Design review of a minibinder against a Leptospira outer membrane efflux domain protein

The target is an outer membrane efflux domain protein from Leptospira, or possibly one domain of it.

Target sequence: MEKALVESAVTKEQKTAIGNYLKAIAQQKVTRAEELRELARRSTGGKFLASSVQSQKYLKQAQALEKEAQRYQSVLGSL

Starting binder sequence: SPDEEEEAFLDRLSMRSRLIEALIALEEMYEDAQELAEENEEALEDDDDDDDDEARELIANAAIVMELIEGLIAKFERELEEMDREEQENN

Here is the predicted structure of the unmutated complex.
């Protein structure tokens, strides 16, 4: 999918735009994941199930964003 | 050969599933590019001149990426339609 995007680019301008876009979006996703991990830390330590569930939800969201960023970074490295 | 027919049928189902997954991913990527562009457009309203050049470049890059994604979506939708038409003709 991201690979199809790279393969669709035929001009130098399109390839440069994809590369710069992938750098920016990967960084944005890393930054958001860091914010979610901070929220998870603030939610830990409670004995109520709701507090633990919310912390795990933040961690799962952060992990998903980190995986997305890694996919974009991998595609960027193949440019 | 019935074994070959079954393999061809399963291959078509797998390809159809991959095209649908690709369309979902492309739509998500389109939304990501749109959000990045909107965030940088907001930054232009508040910023000094040095940051303005970088934000404008990101907006232009996102627009190029969005245009490529639109083309891929149209292409994969046509491929799905062709697949469904071919299956119908074989039945």
């Amino acid at each position: 999918m991201e690979k199809a995007l790279v393969e669709s680019a035929v001009t130098k301008e399109q390839k440069t735009a994809i590369g710069n876009y992938l750098k920016a979006i990967a960084q944005q996703k890393v930054t958001r994941a860091e914010e979610l991990r901070e929220l998870a830390r603030r939610s830990t330590g409670g004995k109520f199930l709701a507090s633990s569930v919310q912390s795990q939800k933040y961690l799962k969201q952060a992990q998903a964003l980190e995986k997305e960023a890694q996919r974009y970074q991998s595609v960027l490295g193949s440019l | 050969s019935p074994d070959e027919e079954e393999e061809a049928f399963l291959d078509r189902l797998s390809m159809r599933s991959r095209l649908i997954e690709a369309l979902i991913a492309l739509e998500e990527m389109y939304e990501d590019a749109q959000e990045l562009a909107e965030e940088n457009e907001e930054a232009l309203e508040d910023d000094d001149d040095d940051d303005d050049d970088e934000a404008r470049e990101l907006i232009a890059n996102a627009a190029i990426v969005m245009e490529l994604i639109e083309g891929l979506i149209a292409k994969f939708e046509r491929e799905l339609e062709e697949m469904d038409r071919e299956e119908q003709e074989n039945n």

All structures here are computed rather than measured, so every effect on binding is a prediction.

The first variant swaps binder Leu58 to Phe, where the leucine only grazes target Ala24. Its engagement with the target likely fades relative to the starting design, which remains the parent. No reliable pose emerges, so it is only a guess that the ring is too bulky for this edge of the interface.

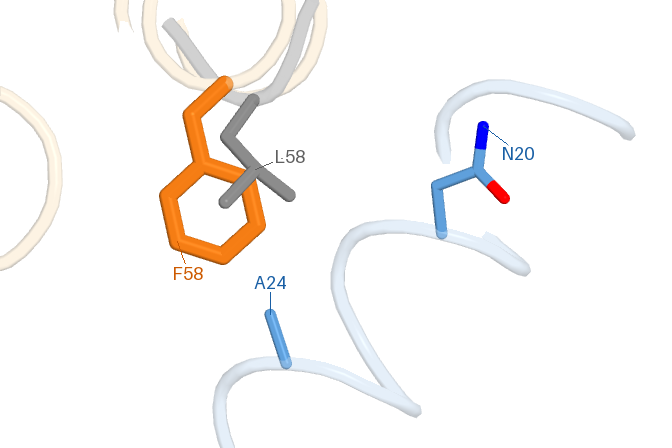
Leu58 to Phe near target Asn20 and Ala24, with the old side chain gray, the new one orange and target residues blue. Dashes in these pictures mark polar contacts in a single prediction; the description keeps to bonds found in a majority of the models.

Binder Tyr30, which has no steady contact with the target, goes to Phe. The predicted association seems to hold, and the parent stays. Phe30 makes no steady contact either, so the hydroxyl probably contributes little to binding.

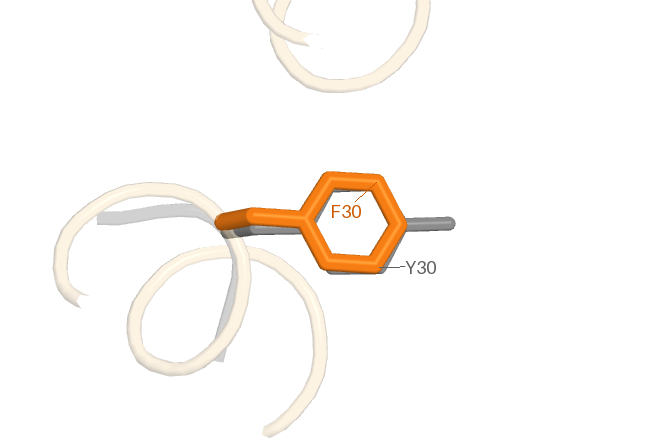
Tyr30 to Phe, with no target residue close enough to draw.

The next variant pairs Ile64 to Val with Val65 to Gln. On the binder's second helix, Ile64 lies against target Glu13, Gln14 and Ala17, and Val65 against target Leu5, Ile18 and Tyr21. This sequence is predicted to bind far more loosely and is dropped. It has no dependable pose. A polar amide probably suits the hydrophobic patch under position 65 poorly, though the shorter side chain at 64 may share the blame.

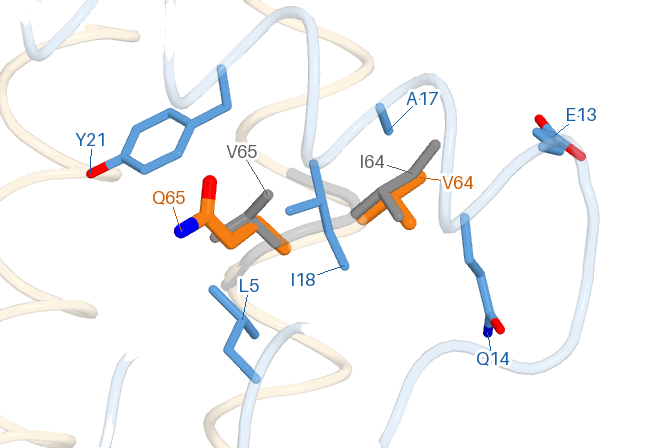
Val65 to Gln and Ile64 to Val, laid onto the parent's pose, with target Leu5, Glu13, Gln14, Ala17, Ile18 and Tyr21.

Ala25 to Tyr comes with Leu68 to Ala. The binder's alanine touches target Met1, and its leucine covers target Leu5, Gln14 and Ile18. Engagement likely weakens, so the parent is kept. Without a trustworthy pose, crowding at 25 and lost packing at 68 are both plausible causes.

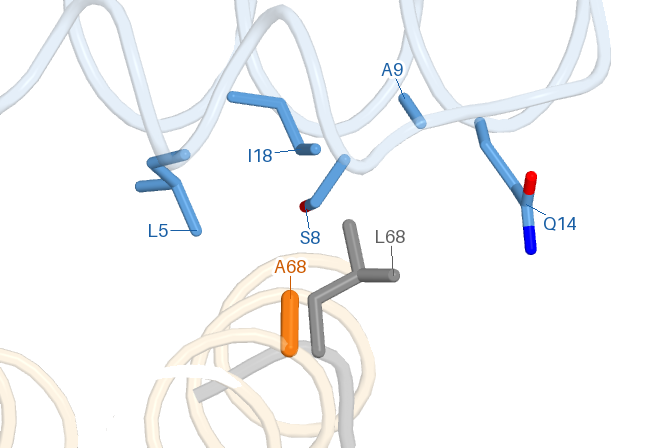
Leu68 to Ala among target Leu5, Ser8, Ala9, Gln14 and Ile18.

Leu36 to Phe changes a residue on the binder's first helix that touches only target Tyr21. The predicted association improves greatly, and this variant becomes the parent. Phe36 keeps Tyr21 and also reaches target Ala24, Ile25 and Gln28, while binder Ala62 settles against Tyr21. The broad, flat ring probably covers a largely nonpolar surface that leucine leaves partly open.

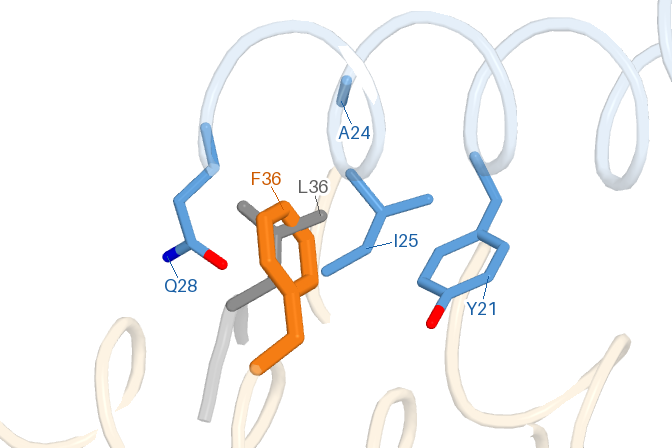
Leu36 to Phe against target Tyr21, Ala24, Ile25 and Gln28.

The following variant combines Asp32 to Glu with Phe36 to Leu, reversing the last swap. Binder Asp32 forms a salt bridge with target Lys29, hydrogen bonds to and rests on target Tyr72, and sits near the like charge of target Glu68. The sequence is predicted to bind about as tightly, and the Phe36 parent stays. Leu36 retreats to Tyr21 alone, while Glu32 keeps the aspartate's contacts and adds target Ile25. Since the ring mattered so much on its own, the longer acid may be making up for its loss.

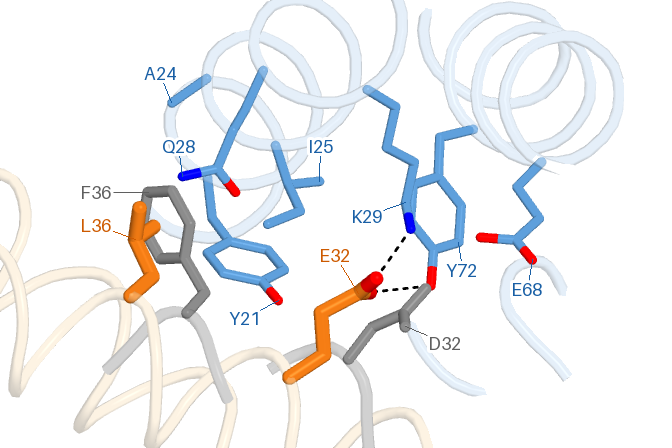
Asp32 to Glu and Phe36 to Leu, with target Tyr21, Ala24, Ile25, Gln28, Lys29, Glu68 and Tyr72.

Leu26 to Gln is tried with Ala33 to Gln. Binder Leu26 touches target Met1, while Ala33 sits against target Tyr21 and hydrogen bonds to it through the backbone. Engagement likely falls sharply, and the variant is set aside. No convincing pose is found. Position 33 may have room only for a small side chain, but the loss of Leu26 could also matter.

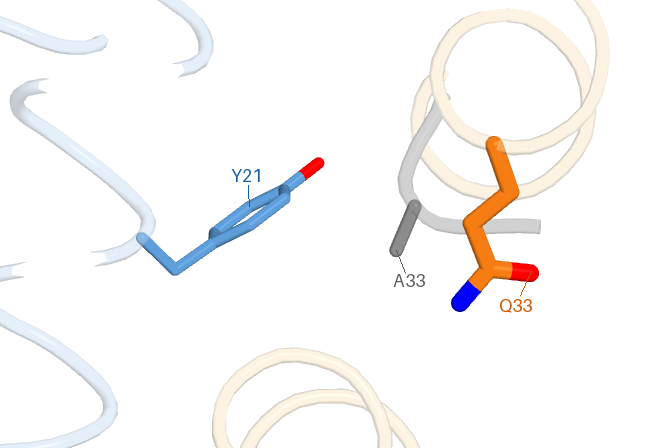
Ala33 to Gln, laid onto the parent's pose beside target Tyr21.

Ala22 to Lys, at a binder position that just brushes target Met1, accompanies Phe36 to Val, on the patch around target Tyr21. The predicted association deteriorates badly, leaving the parent in place. Lys22 lies against Met1, but Val36 reaches only Tyr21 and Ile25. The hydrogen bonds from binder Asp32 to target Tyr72 and from binder Glu39 to target Gln28 also disappear. Reduced coverage at 36 is the likelier cause, although it is not isolated.

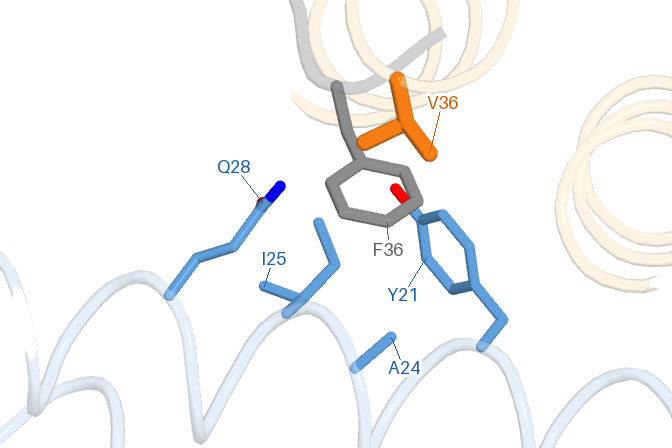
Phe36 to Val, with target Tyr21, Ala24, Ile25 and Gln28.

Asp32 to Ile and Ile64 to Glu replace the binder's partner for target Lys29 and Tyr72 and a residue resting on target Gln14 and Ala17. The sequence is expected to bind much more loosely and is not kept. The binder adopts a different pose, with Ile32 against target Arg71 and Tyr72 and Glu64 without a steady contact. Removing a salt bridge while putting charge on a packing position probably undermines the hold of both helices.

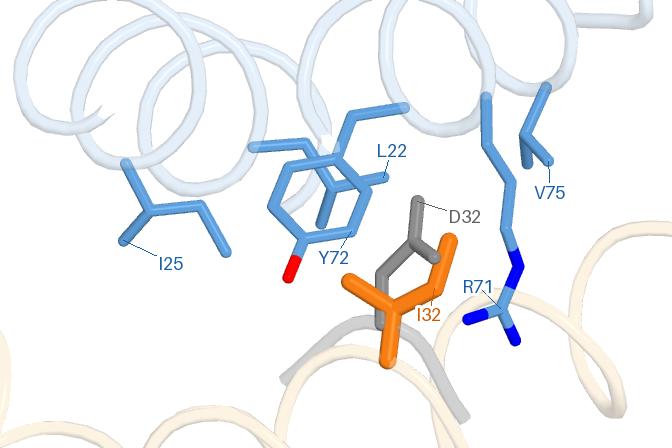
Asp32 to Ile, with the old binder laid onto the new pose, and target Leu22, Ile25, Arg71, Tyr72 and Val75.

Leu58 to Gln is paired with Leu72 to Gly. Binder Leu58 skims target Ala24, and Leu72 lies on target Ala4, Leu5 and Ser8. Engagement likely remains steady, and the parent is unchanged. Gln58 still skims Ala24, while Gly72 has no lasting contact. Binder Met29 and Leu68 pick up target Leu5, which may explain why the leucine at 72 can be spared.

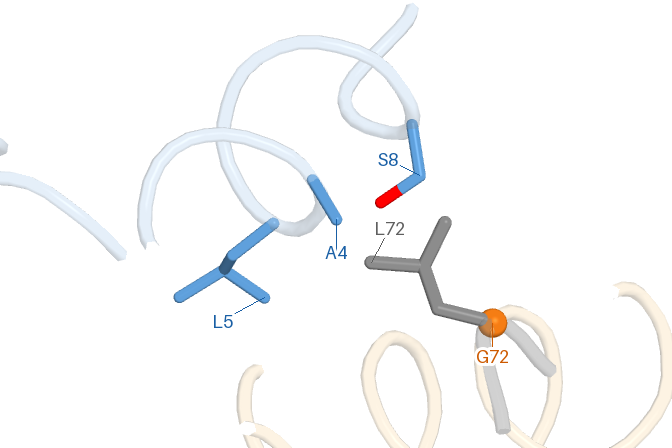
Leu72 to Gly opposite target Ala4, Leu5 and Ser8.

Asp32 to Glu returns, now with Leu68 to Asn. The binder's aspartate engages target Lys29 and Tyr72, and its leucine rests on target Ser8, Ala9, Gln14 and Ile18. The predicted association improves, making this the new parent. Glu32 again adds Ile25 while keeping the salt bridge and hydrogen bond. Asn68 trades nonpolar packing for hydrogen bonds to Gln14 and to both the side chain and backbone of Ser8. Extra reach at 32 and a polar match at 68 could each help, and neither is tested alone.

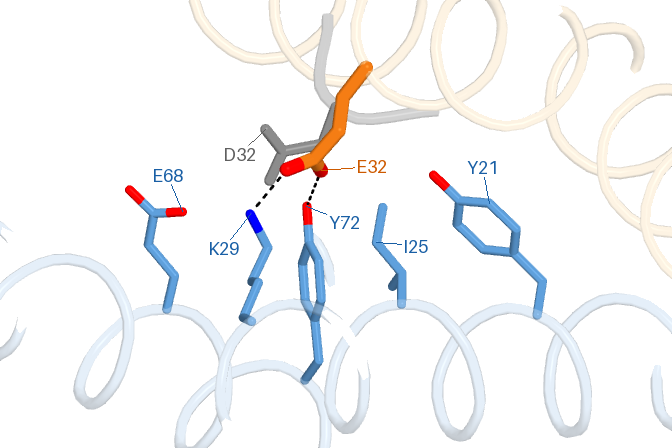
Asp32 to Glu among target Tyr21, Ile25, Lys29, Glu68 and Tyr72.

Ala25 to Gln and Ala62 to Thr enlarge binder residues touching target Met1 and Tyr21, respectively. The sequence is predicted to bind with similar tightness, so neither swap is carried forward. Both keep their partners, though binder Ala33 loses its backbone hydrogen bond to Tyr21. These sites appear to accept some growth without rewarding it.

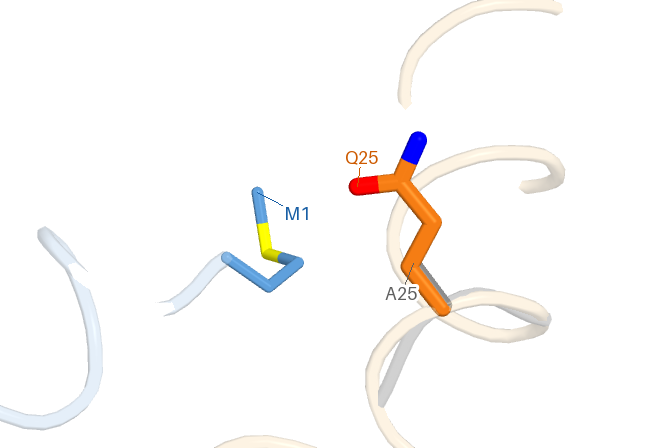
Ala25 to Gln beside target Met1.

Glu81 to Ala and Glu86 to Thr remove two acids late in the binder's second helix, neither in steady contact with the target. Engagement likely stays level, and the parent stands. The replacements make no steady contacts either, suggesting these charges matter little to the interface.

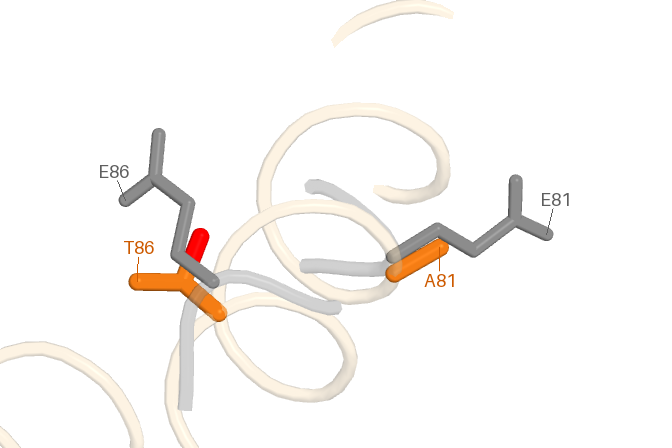
Glu81 to Ala and Glu86 to Thr, with no target residue near enough to show.

Phe36 to Trp enlarges the binder ring that spans target Tyr21, Ala24, Ile25 and Gln28. The predicted association deteriorates, and Phe36 is retained. Trp36 keeps Tyr21 and Ala24 and hydrogen bonds to Gln28, but loses Ile25. Shape seems to count for more than size here, with the new bond apparently failing to repay the lost packing.

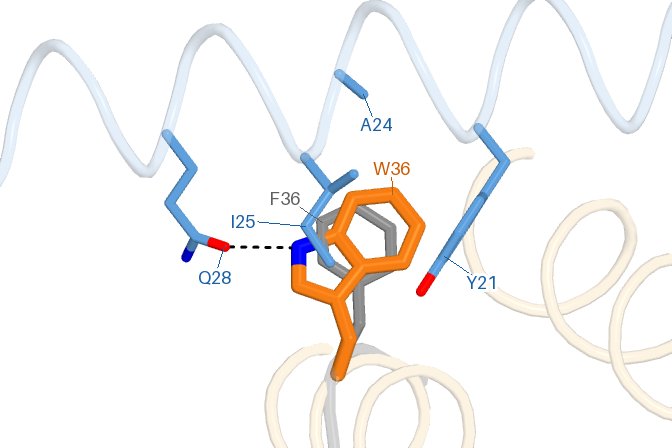
Phe36 to Trp against target Tyr21, Ala24, Ile25 and Gln28.

Glu57 to Tyr comes with Val65 to Ser. Binder Glu57 hardly reaches target Asn20, whereas Val65 sits on target Leu5, Ile18 and Tyr21. This sequence is predicted to bind far more loosely and is dropped. No reliable pose results, as with Gln65. Both cases point to a need for a hydrophobic residue at 65, though each includes a second swap.

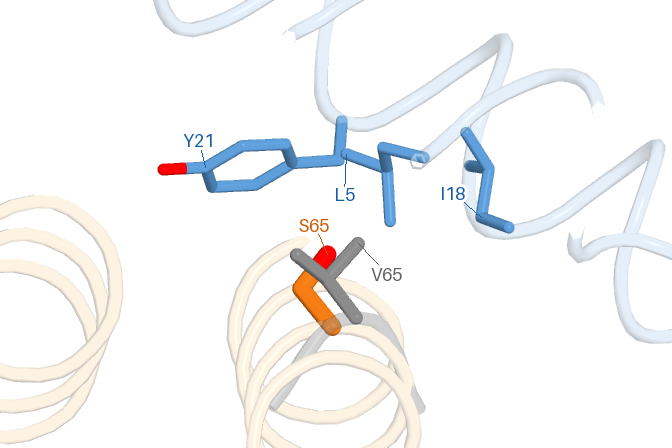
Val65 to Ser, laid onto the parent's pose, with target Leu5, Ile18 and Tyr21.

Asp3 to Phe and Ala37 to Leu alter first-helix positions with no steady target contact. Engagement likely holds, and the parent stays. Neither new side chain finds the target, so the added hydrophobic surface presumably has nothing to bury against.

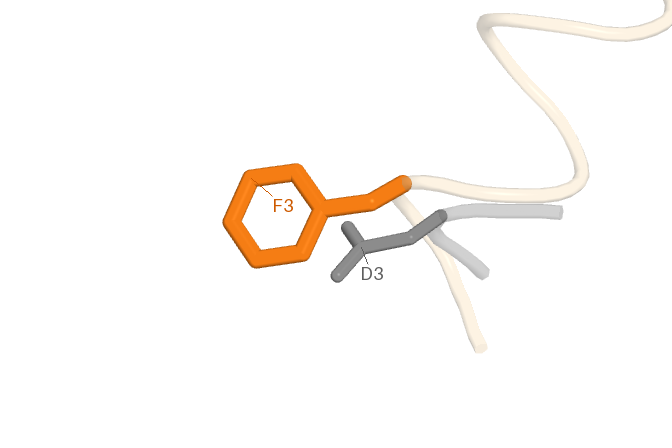
Asp3 to Phe, with no target residue within drawing range.

Leu58 to Ile joins Leu72 to Pro. The first binder leucine grazes target Ala24, and the second now touches target Ala4 and Ser8. The predicted association worsens greatly, and the variant is discarded. Ile58 rests on Ala24, Pro72 has no steady contact, and binder Asn68 loses its hydrogen bond to target Gln14. Since glycine at 72 was tolerated in an earlier parent, proline's distortion of the helix is a likelier cause than the missing leucine, though Ile58 may contribute.

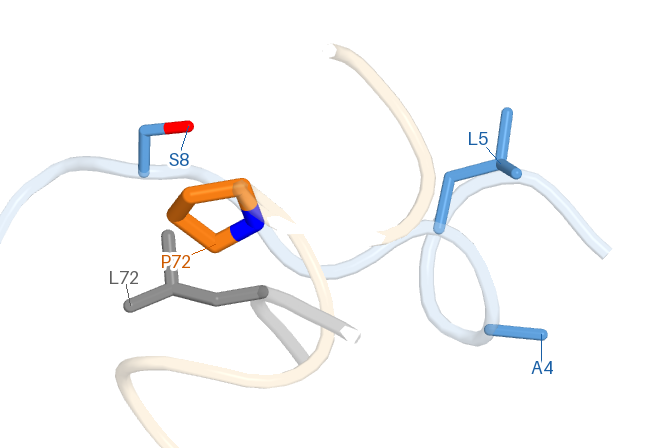
Leu72 to Pro opposite target Ala4, Leu5 and Ser8.

Ala33 to Arg and Phe36 to Asn change two binder residues on target Tyr21, the latter also covering target Ala24, Ile25 and Gln28. The sequence is expected to bind much more loosely, so the parent remains. There is no credible pose. A long charged side chain at a close contact and a small polar one in place of the ring probably both fit poorly.

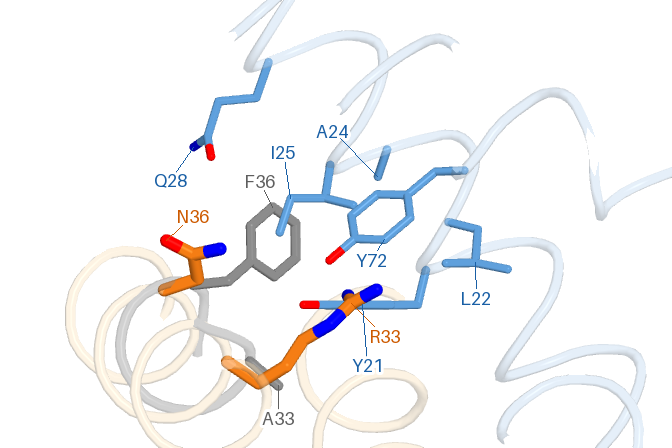
Phe36 to Asn and Ala33 to Arg, laid onto the parent's pose, with target Tyr21, Leu22, Ala24, Ile25, Gln28 and Tyr72.

The best design overall carries Leu36 to Phe, Asp32 to Glu and Leu68 to Asn. It has a confidently modelled interface and is predicted to bind far better than the start.

Final binder sequence: SPDEEEEAFLDRLSMRSRLIEALIALEEMYEEAQEFAEENEEALEDDDDDDDDEARELIANAAIVMENIEGLIAKFERELEEMDREEQENN

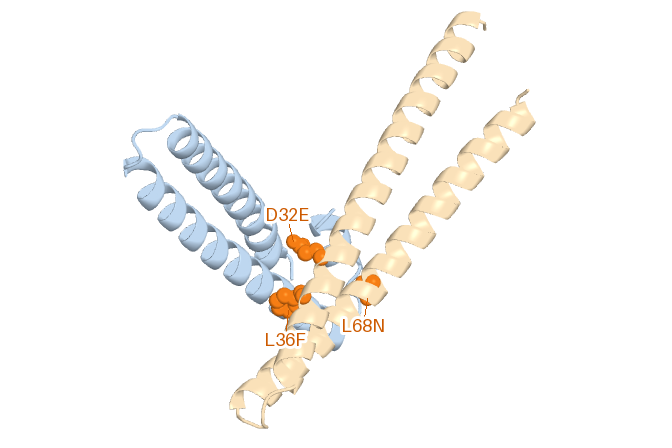
The final complex, with the target pale blue, the binder pale orange and the side chains that differ from the start as orange spheres.

The predictions favor a binder whose two helices close around target Tyr21 and the nonpolar surface beside it. The clearest preference is Phe at binder position 36, covering target Tyr21, Ala24, Ile25 and Gln28. Leu and Trp each do worse there as single swaps. Evidence from paired swaps supports a small Ala33 against Tyr21, a hydrophobic Val65 on target Leu5, Ile18 and Tyr21, and a nonpolar Ile64 over target Gln14 and Ala17. Around that core, the favored combination is Glu32 for target Lys29 and Tyr72 with Asn68 for target Ser8 and Gln14.

The modelled results argue against polar residues at binder positions 36 and 65, long side chains at 33, losing the acid at 32 while adding one at 64, Phe at 58 and proline at 72. The swaps tried away from the interface, at 3, 30, 37, 81 and 86, offer no predicted gain.